The target was a MoaF-like domain-containing protein from Collimonas.

Target sequence: MQASAQEAAQTMAPAAVSDSAVGPSAADFPAAGKAVEVVFGDAIIDLNFRDLNTLSIYCRSGIFKGITETVQYTAVKIRPQVYMVYWHEPDSKLNVVHVEDFEHGTVHTNVAYPDGKFVHFKGSIKIVGNAK

Starting nanobody (binder), numbered sequentially along the chain: QVQLQESGGGLVQAGGSLRLSCAASGSIFDLFFVGWYRQAPGKEREQVAGILDSGLTFYADSVKGRFTISRDNDTVYLQMNSLKPEDTAVYYCAALEDPEDIFFSHDIYWGQGTQVTVSS

In silico complex, binder last:
């Protein structure tokens, strides 16, 4: 009994935390394998969640129109239909956290810049098809 | 309120160089982002390079290693080396004052553009 408790505690210890990717995405993430549209102001962004780890981002409008970036993401279930989805963008050096509410079709984007600037905005989200 | 004026375009043979300038009406360091964009006839505008107020720079894959963005107090530069015919376009300078402006096209300040023509 004591060995089982110690093994459980040791297995729960964070082994790969440093600068590695976060843990695996929730298997029930509704957007896994899906194409998602998000809108912030008049900026339209396509989020292609190719699988449980890979996201391709395409800016359809705005100052970054035509920009594509492919990132490793993690989706954490907050409650049914509500997920915290986050990633690091290796090209732009941005860190992004979304709170994606598929029940109400809302998304909060939180963007942290390398110099410490921080932006939040509320937009809309919808699943529009299968990811390609 | 922010006024941007590009200069330095022209005709150059493939393999040549040009340096574009974008003069701003105020301090470049008061702007969150300044970037260079280009639009060839019949094509969509694309980002070429950008610089944040922090000094962090970005480049389109098609220009990496050939183009360099830099700045001083009131001017942003684009040094374009090893030019190719496919670099032919009108080049625009654009700026955002604040990080939140990235979501609103009406908050983008644009210059009027300068033509770059690269002959083969």
């Amino acid at each position: 009994m004591q060995a089982s408790a110690q093994e459980a505690a040791q297995t729960m210890a964070p082994a790969a935390v440093s600068d590695s990717a976060v843990g695996p995405s929730a298997a029930d993430f509704p957007a896994a394998g899906k194409a998602v549209e998000v809108v912030f102001g008049d900026a339209i962004i396509d989020l292609n969640f190719r699988d449980l780890n890979t996201l391709s981002i395409y800016c359809r409008s705005g100052i970054f129109k035509g920009i594509t970036e492919t990132v490793q993401y993690t989706a954490v279930k907050i409650r049914p239909q509500v997920y915290m989805v986050y990633w690091h963008e290796p090209d732009s050096k941005l860190n992004v956290v979304h709170v994606e509410d598929f029940e109400h079709g809302t998304v909060h984007t939180n963007v942290a810049y390398p110099d410490g600037k921080f932006v939040h905005f509320k937009g809309s989200i919808k699943i529009v098809g299968n990811a390609k | 309120q922010v006024q941007l004026q590009e200069s330095g375009g022209g005709l150059v043979q493939a393999g040549g160089s040009l340096r574009l300038s974008c003069a701003a009406s105020g301090s470049i360091f008061d702007l969150f982002f300044v970037g260079w964009y280009r639009q060839a006839p019949g094509k969509e505008r694309e980002q070429v390079a950008g610089i944040l107020d922090s000094g962090l720079t970005f480049y389109a894959d098609s220009v990496k290693g050939r183009f360099t963005i830099s700045r001083d107090n009131d001017t942003v530069y684009l040094q374009m080396n090893s030019l190719k015919p496919e670099d032919t376009a009108v080049y625009y300078c654009a700026a955002l004052e604040d990080p939140e402006d990235i979501f609103f096209s009406h908050d983008i300040y644009w210059g009027q553009g300068t033509q770059v023509t690269v002959s083969s």

All structures and changes in binding were predicted by computation, and none was measured.

## Variant 1: D53S, E100D, I102M

In the starting binder, Asp53 formed a salt bridge with target Lys117 but lay near the like-charged Asp115, while CDR3 residues Glu100 and Ile102 rested on target Val119 and Phe64, respectively. Mutating all three left predicted affinity about the same, and the starting design remained the parent. Ser53 and Asp100 only grazed the target, whereas Met102 reached both Phe64 and Phe121, so gains and losses may have cancelled.

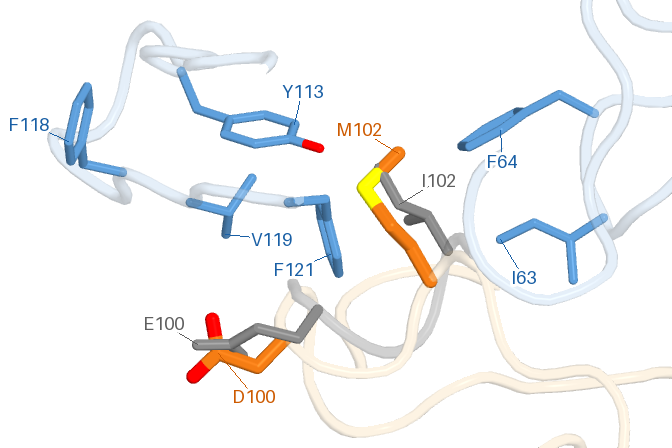
I102M and E100D near target Phe64, Val119 and Phe121, with old side chains in gray, new ones in orange and target residues in blue. Dashes in these pictures mark polar contacts in a single prediction; only those that persist from model to model count as bonds in the text.

## Variant 2: F104N

F104N replaced a CDR3 ring that lay against target Gly41 and Phe121. The calculation favored this variant, which became the parent. Asn104 only brushed target Asp42, but binder Ile102 gained contact with target Phe121, and binder Phe103 with target Ala43. Removing the ring probably let these neighbors settle onto the hydrophobic surface.

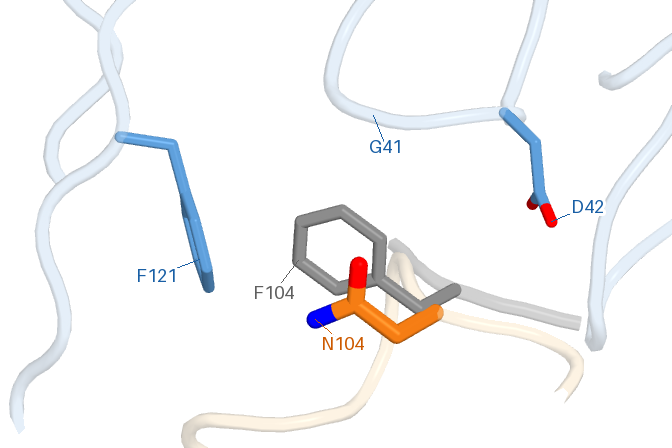
F104N with target Gly41, Asp42 and Phe121.

## Variant 3: D53I

D53I removed the CDR2 carboxylate that paired with target Lys117 close to Asp115. Predicted affinity was lower, and the parent was kept. Ile53 made no lasting contact, suggesting that relief from charge repulsion did not repay exchanging a salt bridge for an unused hydrophobic group.

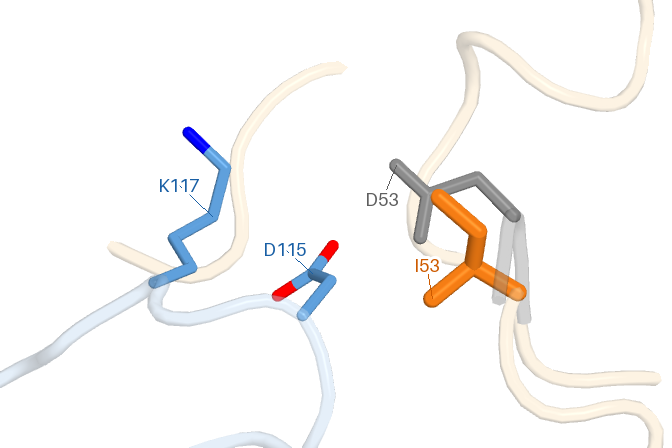
D53I with target Asp115 and Lys117.

## Variant 4: L56D, F103G, S105G

Binder Leu56 in CDR2 had touched target Lys93 and Pro114. In CDR3, Phe103 had packed against target Phe40, Ala43 and Phe121, and both it and Ser105 had hydrogen-bonded to target Asp42. The triple mutant was predicted to bind far more weakly and was dropped. It could not be placed reliably on the target, so its contacts were unknown. Loss of the ring and a loop loosened by two glycines were plausible causes, although no mutation was isolated.

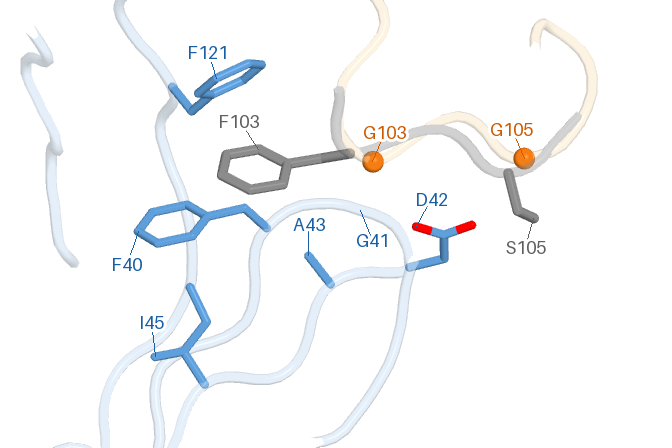
F103G and S105G with target Phe40, Asp42, Ala43 and Phe121.

## Variant 5: L56S

L56S put a small polar residue in place of the leucine lying against target Lys93 and Pro114. The mutation was expected to help and was carried forward. Ser56 hydrogen-bonded to the backbone of target Ser92, while binder Ser54 and Pro99 gained packing on target Pro114 and Tyr113, respectively. A compact side chain seemed to suit this polar target loop better than leucine.

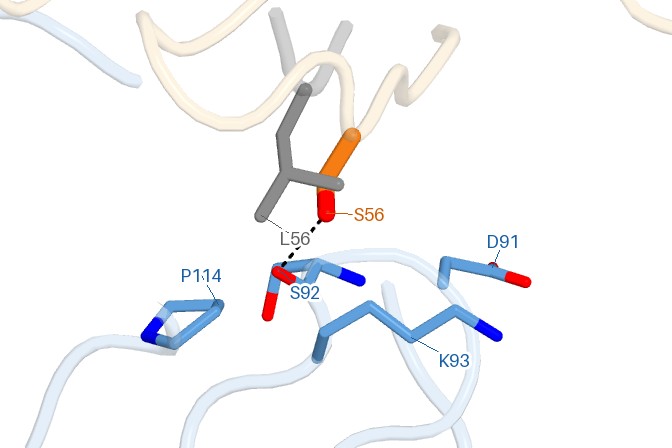
L56S with target Asp91, Ser92, Lys93 and Pro114.

## Variant 6: S56R

S56R exchanged the serine bonded to the target Ser92 backbone for a long cationic residue. The calculation strongly disfavored it, so serine stayed. Arg56 lay against target Ser92 and Lys93 without the hydrogen bond. Its bulk, and a positive charge beside the lysine, probably contributed to the penalty.

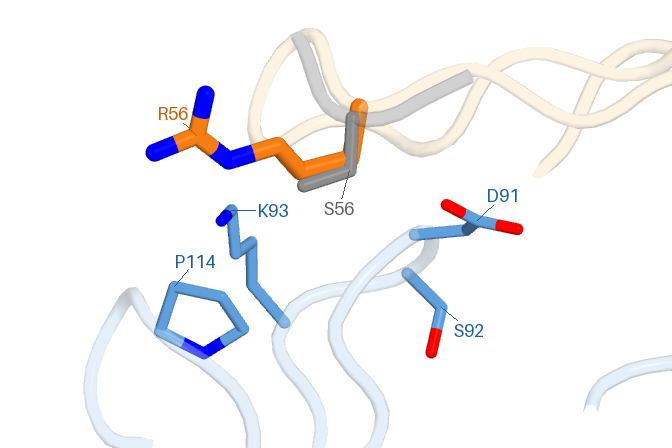
S56R with target Asp91, Ser92, Lys93 and Pro114.

## Variant 7: N104G

N104G removed a CDR3 side chain at a position making only glancing contact with target Asp42 and Ile63. Predicted affinity fell sharply, and Asn104 was retained. Gly104 still skimmed Asp42, but the backbone of binder Ser105 lost its hydrogen bond to that residue, and binder Phe58 left target Phe64. Glycine may have made the loop too flexible to hold its neighbors in place.

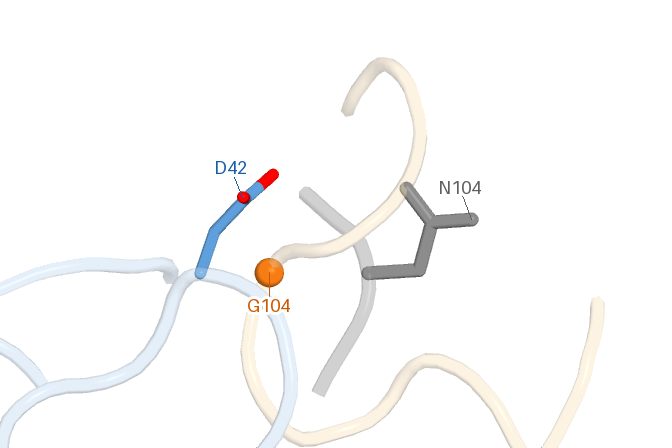
N104G with target Asp42.

## Variant 8: S105F

S105F altered a CDR3 serine that bonded to target Asp42 through both backbone and side chain. This variant was predicted to bind more weakly and was set aside. Phe105 kept the backbone bond and packed against target Asp42, Ala43, Ser61 and Gly62. The added surface apparently could not replace a hydroxyl paired with the carboxylate.

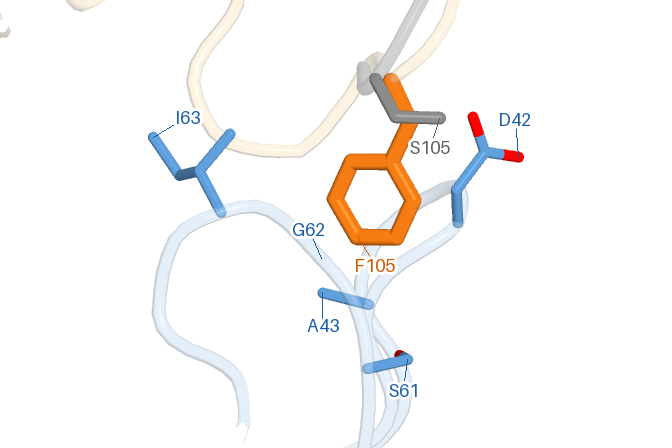
S105F with target Asp42, Ala43, Ser61 and Gly62.

## Variant 9: L52F, S56G, F58K

Three CDR2 residues changed together: Leu52 had scarcely reached target Ser92 and Leu94, Ser56 had bonded to the Ser92 backbone, and Phe58 had rested on target Phe64 and Ile67. Predicted affinity was higher, making this the new parent.

Phe52 packed against target Phe64, Leu94 and Tyr113, while Gly56 made little contact. Lys58 preserved the packing at its position, also touched Ser92, and formed salt bridges with target Glu69 and Glu89. New backbone hydrogen bonds joined binder Thr57 to target Asp91 and Ser92, and binder Tyr59 to target Thr68. Hydrophobic filling, charge pairing and a closer backbone approach could all have contributed.

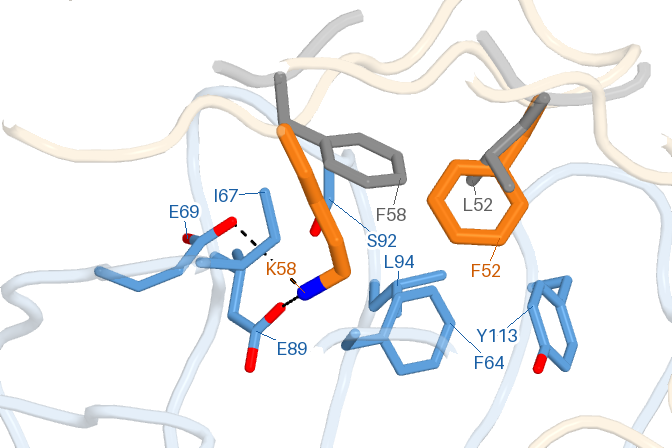
F58K and L52F with target Phe64, Ile67, Glu69, Glu89, Leu94 and Tyr113.

## Variant 10: E100D, I102P, I108L

These CDR3 mutations replaced Glu100, which touched target Val119; Ile102, which touched Phe64 and Phe121; and Ile108, which touched Ile63. Together they were expected to hurt binding considerably, and the parent stood. Asp100 lost its packing, Pro102 lay on Val119 and Phe121 but left Phe64, and Leu108 stayed on Ile63. Binder Tyr59 and Lys64 also lost hydrogen bonds to target Thr68. Proline may have reshaped the loop and shifted the binder, but it was not tested alone.

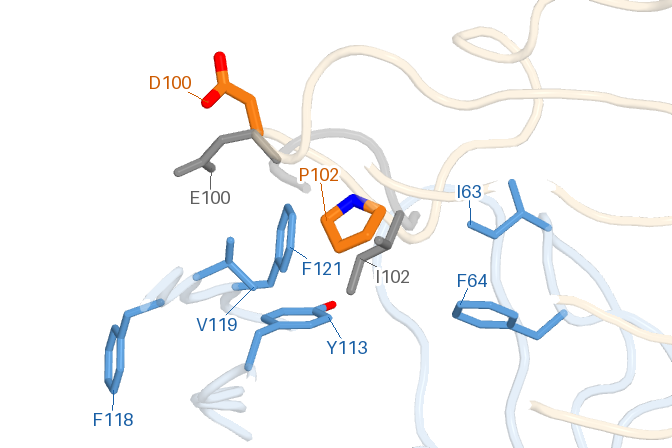
I102P and E100D with target Phe64, Val119 and Phe121.

## Variant 11: H106K

H106K changed a CDR3 residue with no persistent target contact. The calculation was essentially indifferent, and the mutation was not adopted. Lys106 approached target Asp42 without forming a salt bridge, which probably explained why the added charge mattered little.

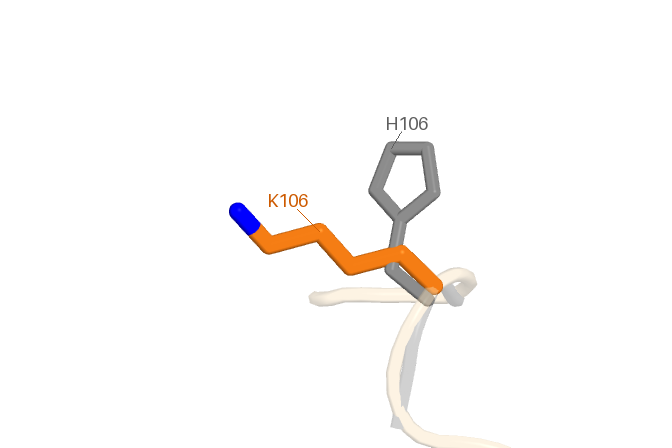
H106K, with no target residue near enough to be drawn.

## Variant 12: F32S, Y59F, F103A

In the parent, Phe32 of CDR1 lay on target Tyr113 and Lys117, and the Tyr59 backbone in CDR2 bonded to target Thr68. Phe103 sat against target Phe40, Ala43 and Phe121. With all three mutated, predicted affinity was much lower, and the variant was discarded. Phe59 and Ala103 kept their backbone bonds, but Ser32 disengaged and Ala103 packed only on Phe121. Lost aromatic packing at position 32, 103 or both was the likely cause.

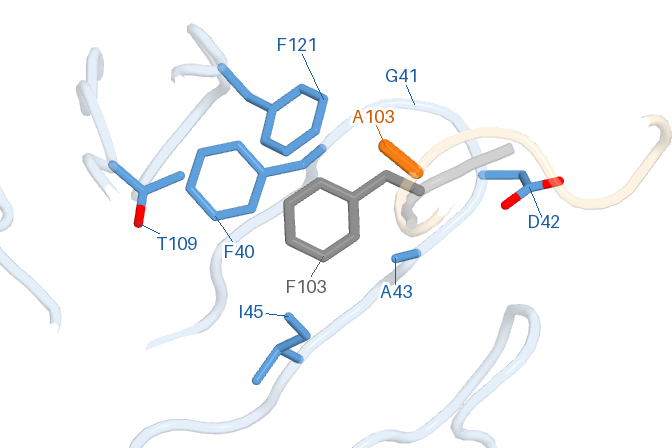
F103A with target Phe40, Asp42, Ala43 and Phe121.

## Variant 13: F33I, K58G, N104H

Binder Phe33 in CDR1 had contacted target Phe64, and Asn104 had lightly touched target Asp42 and Ile63. Lys58 had bridged to target Glu69 and Glu89 while packing on Phe64, Ile67 and Ser92. The combination was heavily disfavored by the calculation and went no further. Ile33 and His104 behaved much like their predecessors, whereas Gly58 lost the salt bridges and nearly all packing. The contacts pointed to position 58, although the other mutations could not be excluded.

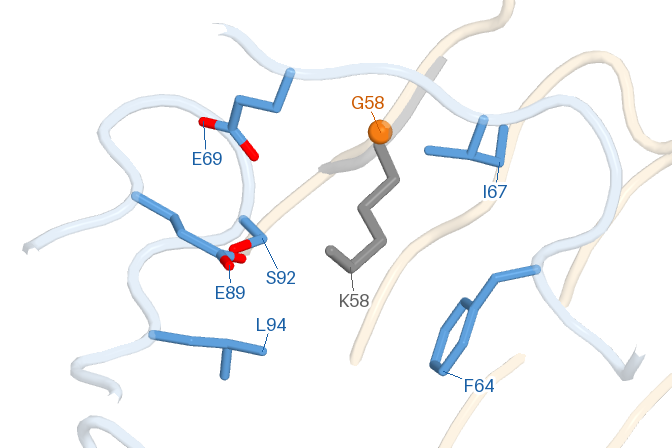
K58G with target Phe64, Ile67, Glu69 and Glu89.

## Variant 14: F52V

F52V shortened the CDR2 side chain lying against target Phe64, Leu94 and Tyr113. Much weaker binding was predicted, so Phe52 remained. Valine made no stable contact, binder Lys58 lost target Phe64 and its salt bridge to Glu69, and binder Tyr59 lost its bond to target Thr68. The ring thus appeared both to cover a hydrophobic patch and to position the rest of CDR2.

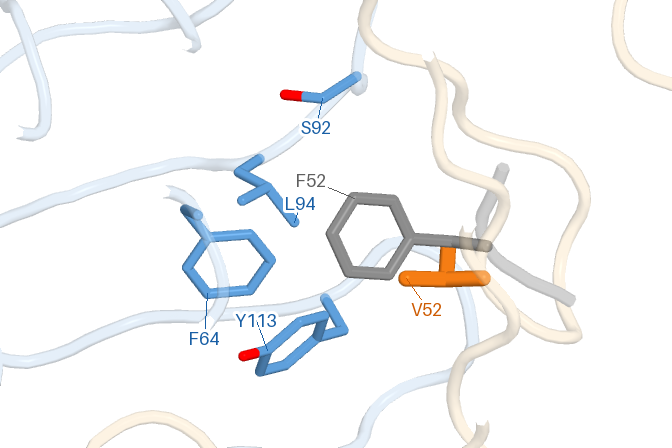
F52V with target Phe64, Ser92, Leu94 and Tyr113.

## Variant 15: G56R

G56R added a long side chain where the binder only skimmed target Asp91, Ser92 and Lys93. The mutation was expected to hurt substantially and was not kept. Arg56 packed on Lys93, while framework Gln47 lost contacts with target Phe64 and Lys65, and binder Ser54 left target Pro114. Because glycine had no hydroxyl to lose, this result strengthened the inference that arginine's size or charge was itself unsuitable here.

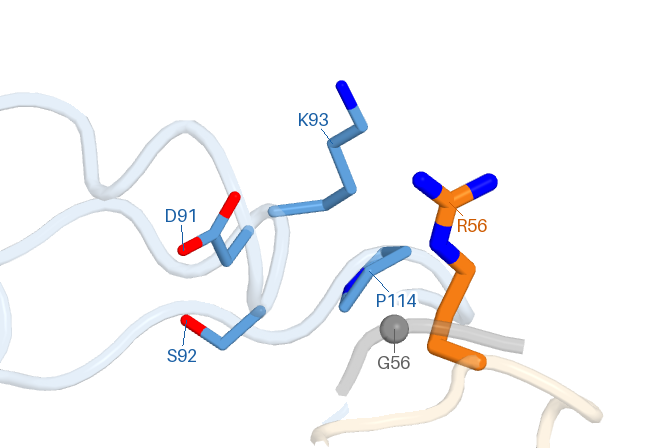
G56R with target Asp91, Ser92, Lys93 and Pro114.

## Variant 16: F103L

F103L substituted an aliphatic group for the CDR3 ring contacting target Phe40, Ala43 and Phe121. Predicted affinity declined, leaving the parent in place. Leu103 still reached both phenylalanines but lost Ala43 and the backbone bond to target Asp42, and binder Tyr59 again lost its bond to target Thr68. Hydrophobicity alone seemed insufficient without the ring's size and flat shape.

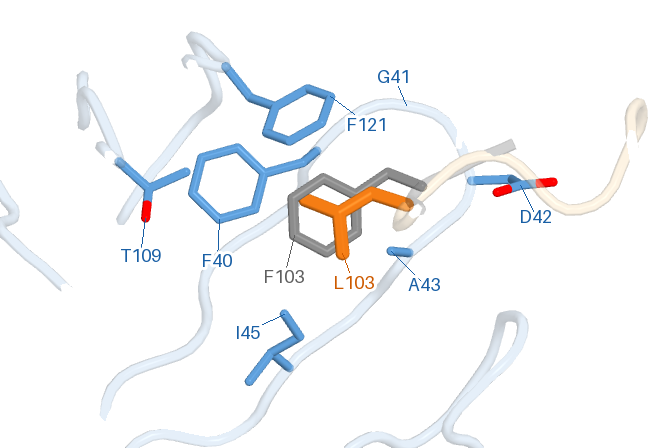
F103L with target Phe40, Asp42, Ala43 and Phe121.

## Variant 17: F29S, F33L, I108L

In CDR1, Phe29 had no regular target contact and Phe33 lay on target Phe64, while Ile108 in CDR3 touched target Ile63. The triple mutant was predicted to bind more tightly and replaced the parent. Ser29 remained off the interface, both leucines kept the existing partners, and binder Ser105 gained contact with target Gly62. These small differences did not clearly explain the gain.

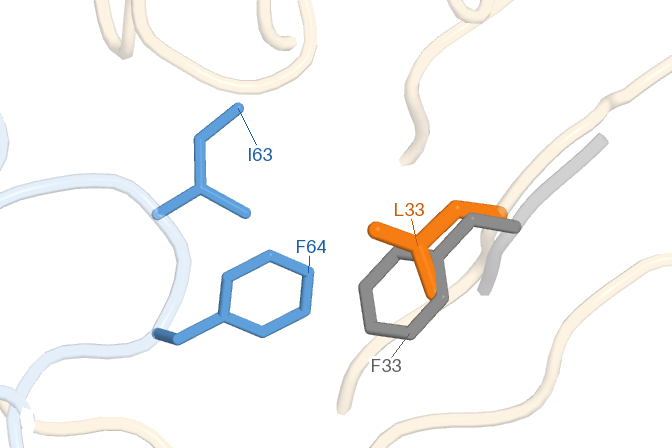
F33L with target Ile63 and Phe64.

## Final design and target preferences

Variant 17 was the best design overall, with a confidently modelled interface and much higher predicted affinity than the start. It differed from the starting binder by F29S, F33L, L52F, L56G, F58K, F104N and I108L.

Final sequence: QVQLQESGGGLVQAGGSLRLSCAASGSISDLFLVGWYRQAPGKEREQVAGIFDSGGTKYADSVKGRFTISRDNDTVYLQMNSLKPEDTAVYYCAALEDPEDIFNSHDLYWGQGTQVTVSS

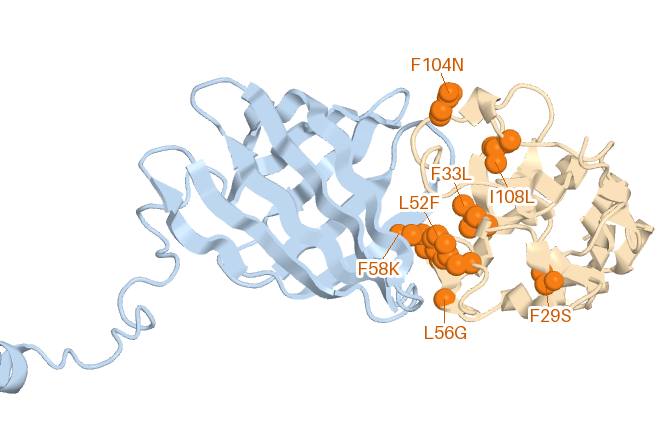
The final complex, with the target in pale blue, the binder in pale orange and side chains that differ from the start as orange spheres.

The predictions favored two aromatic anchors on the binder: Phe52 against target Phe64, and Phe103 against target Phe40, Ala43 and Phe121. Aliphatic residues completed the packing, with binder Leu33 and Ile102 on target Phe64, and binder Leu96 and Leu108 on target Ile63.

Around these, the favored designs matched the target's polar groups. Binder Lys58 paired with target Glu69 and Glu89, although its contribution was never isolated, and the binder's Ser105 hydroxyl bonded to target Asp42. Backbone hydrogen bonds from binder Gln47, Thr57 and Tyr59 extended the interface, as did a salt bridge from framework Glu44 to target Lys65. Elsewhere on the binder, the calculation preferred a small residue at 56, asparagine over phenylalanine at 104, and aspartate over isoleucine at 53. It disfavored smaller aliphatic replacements for either aromatic anchor, arginine at 56, glycine at 104 and phenylalanine at 105.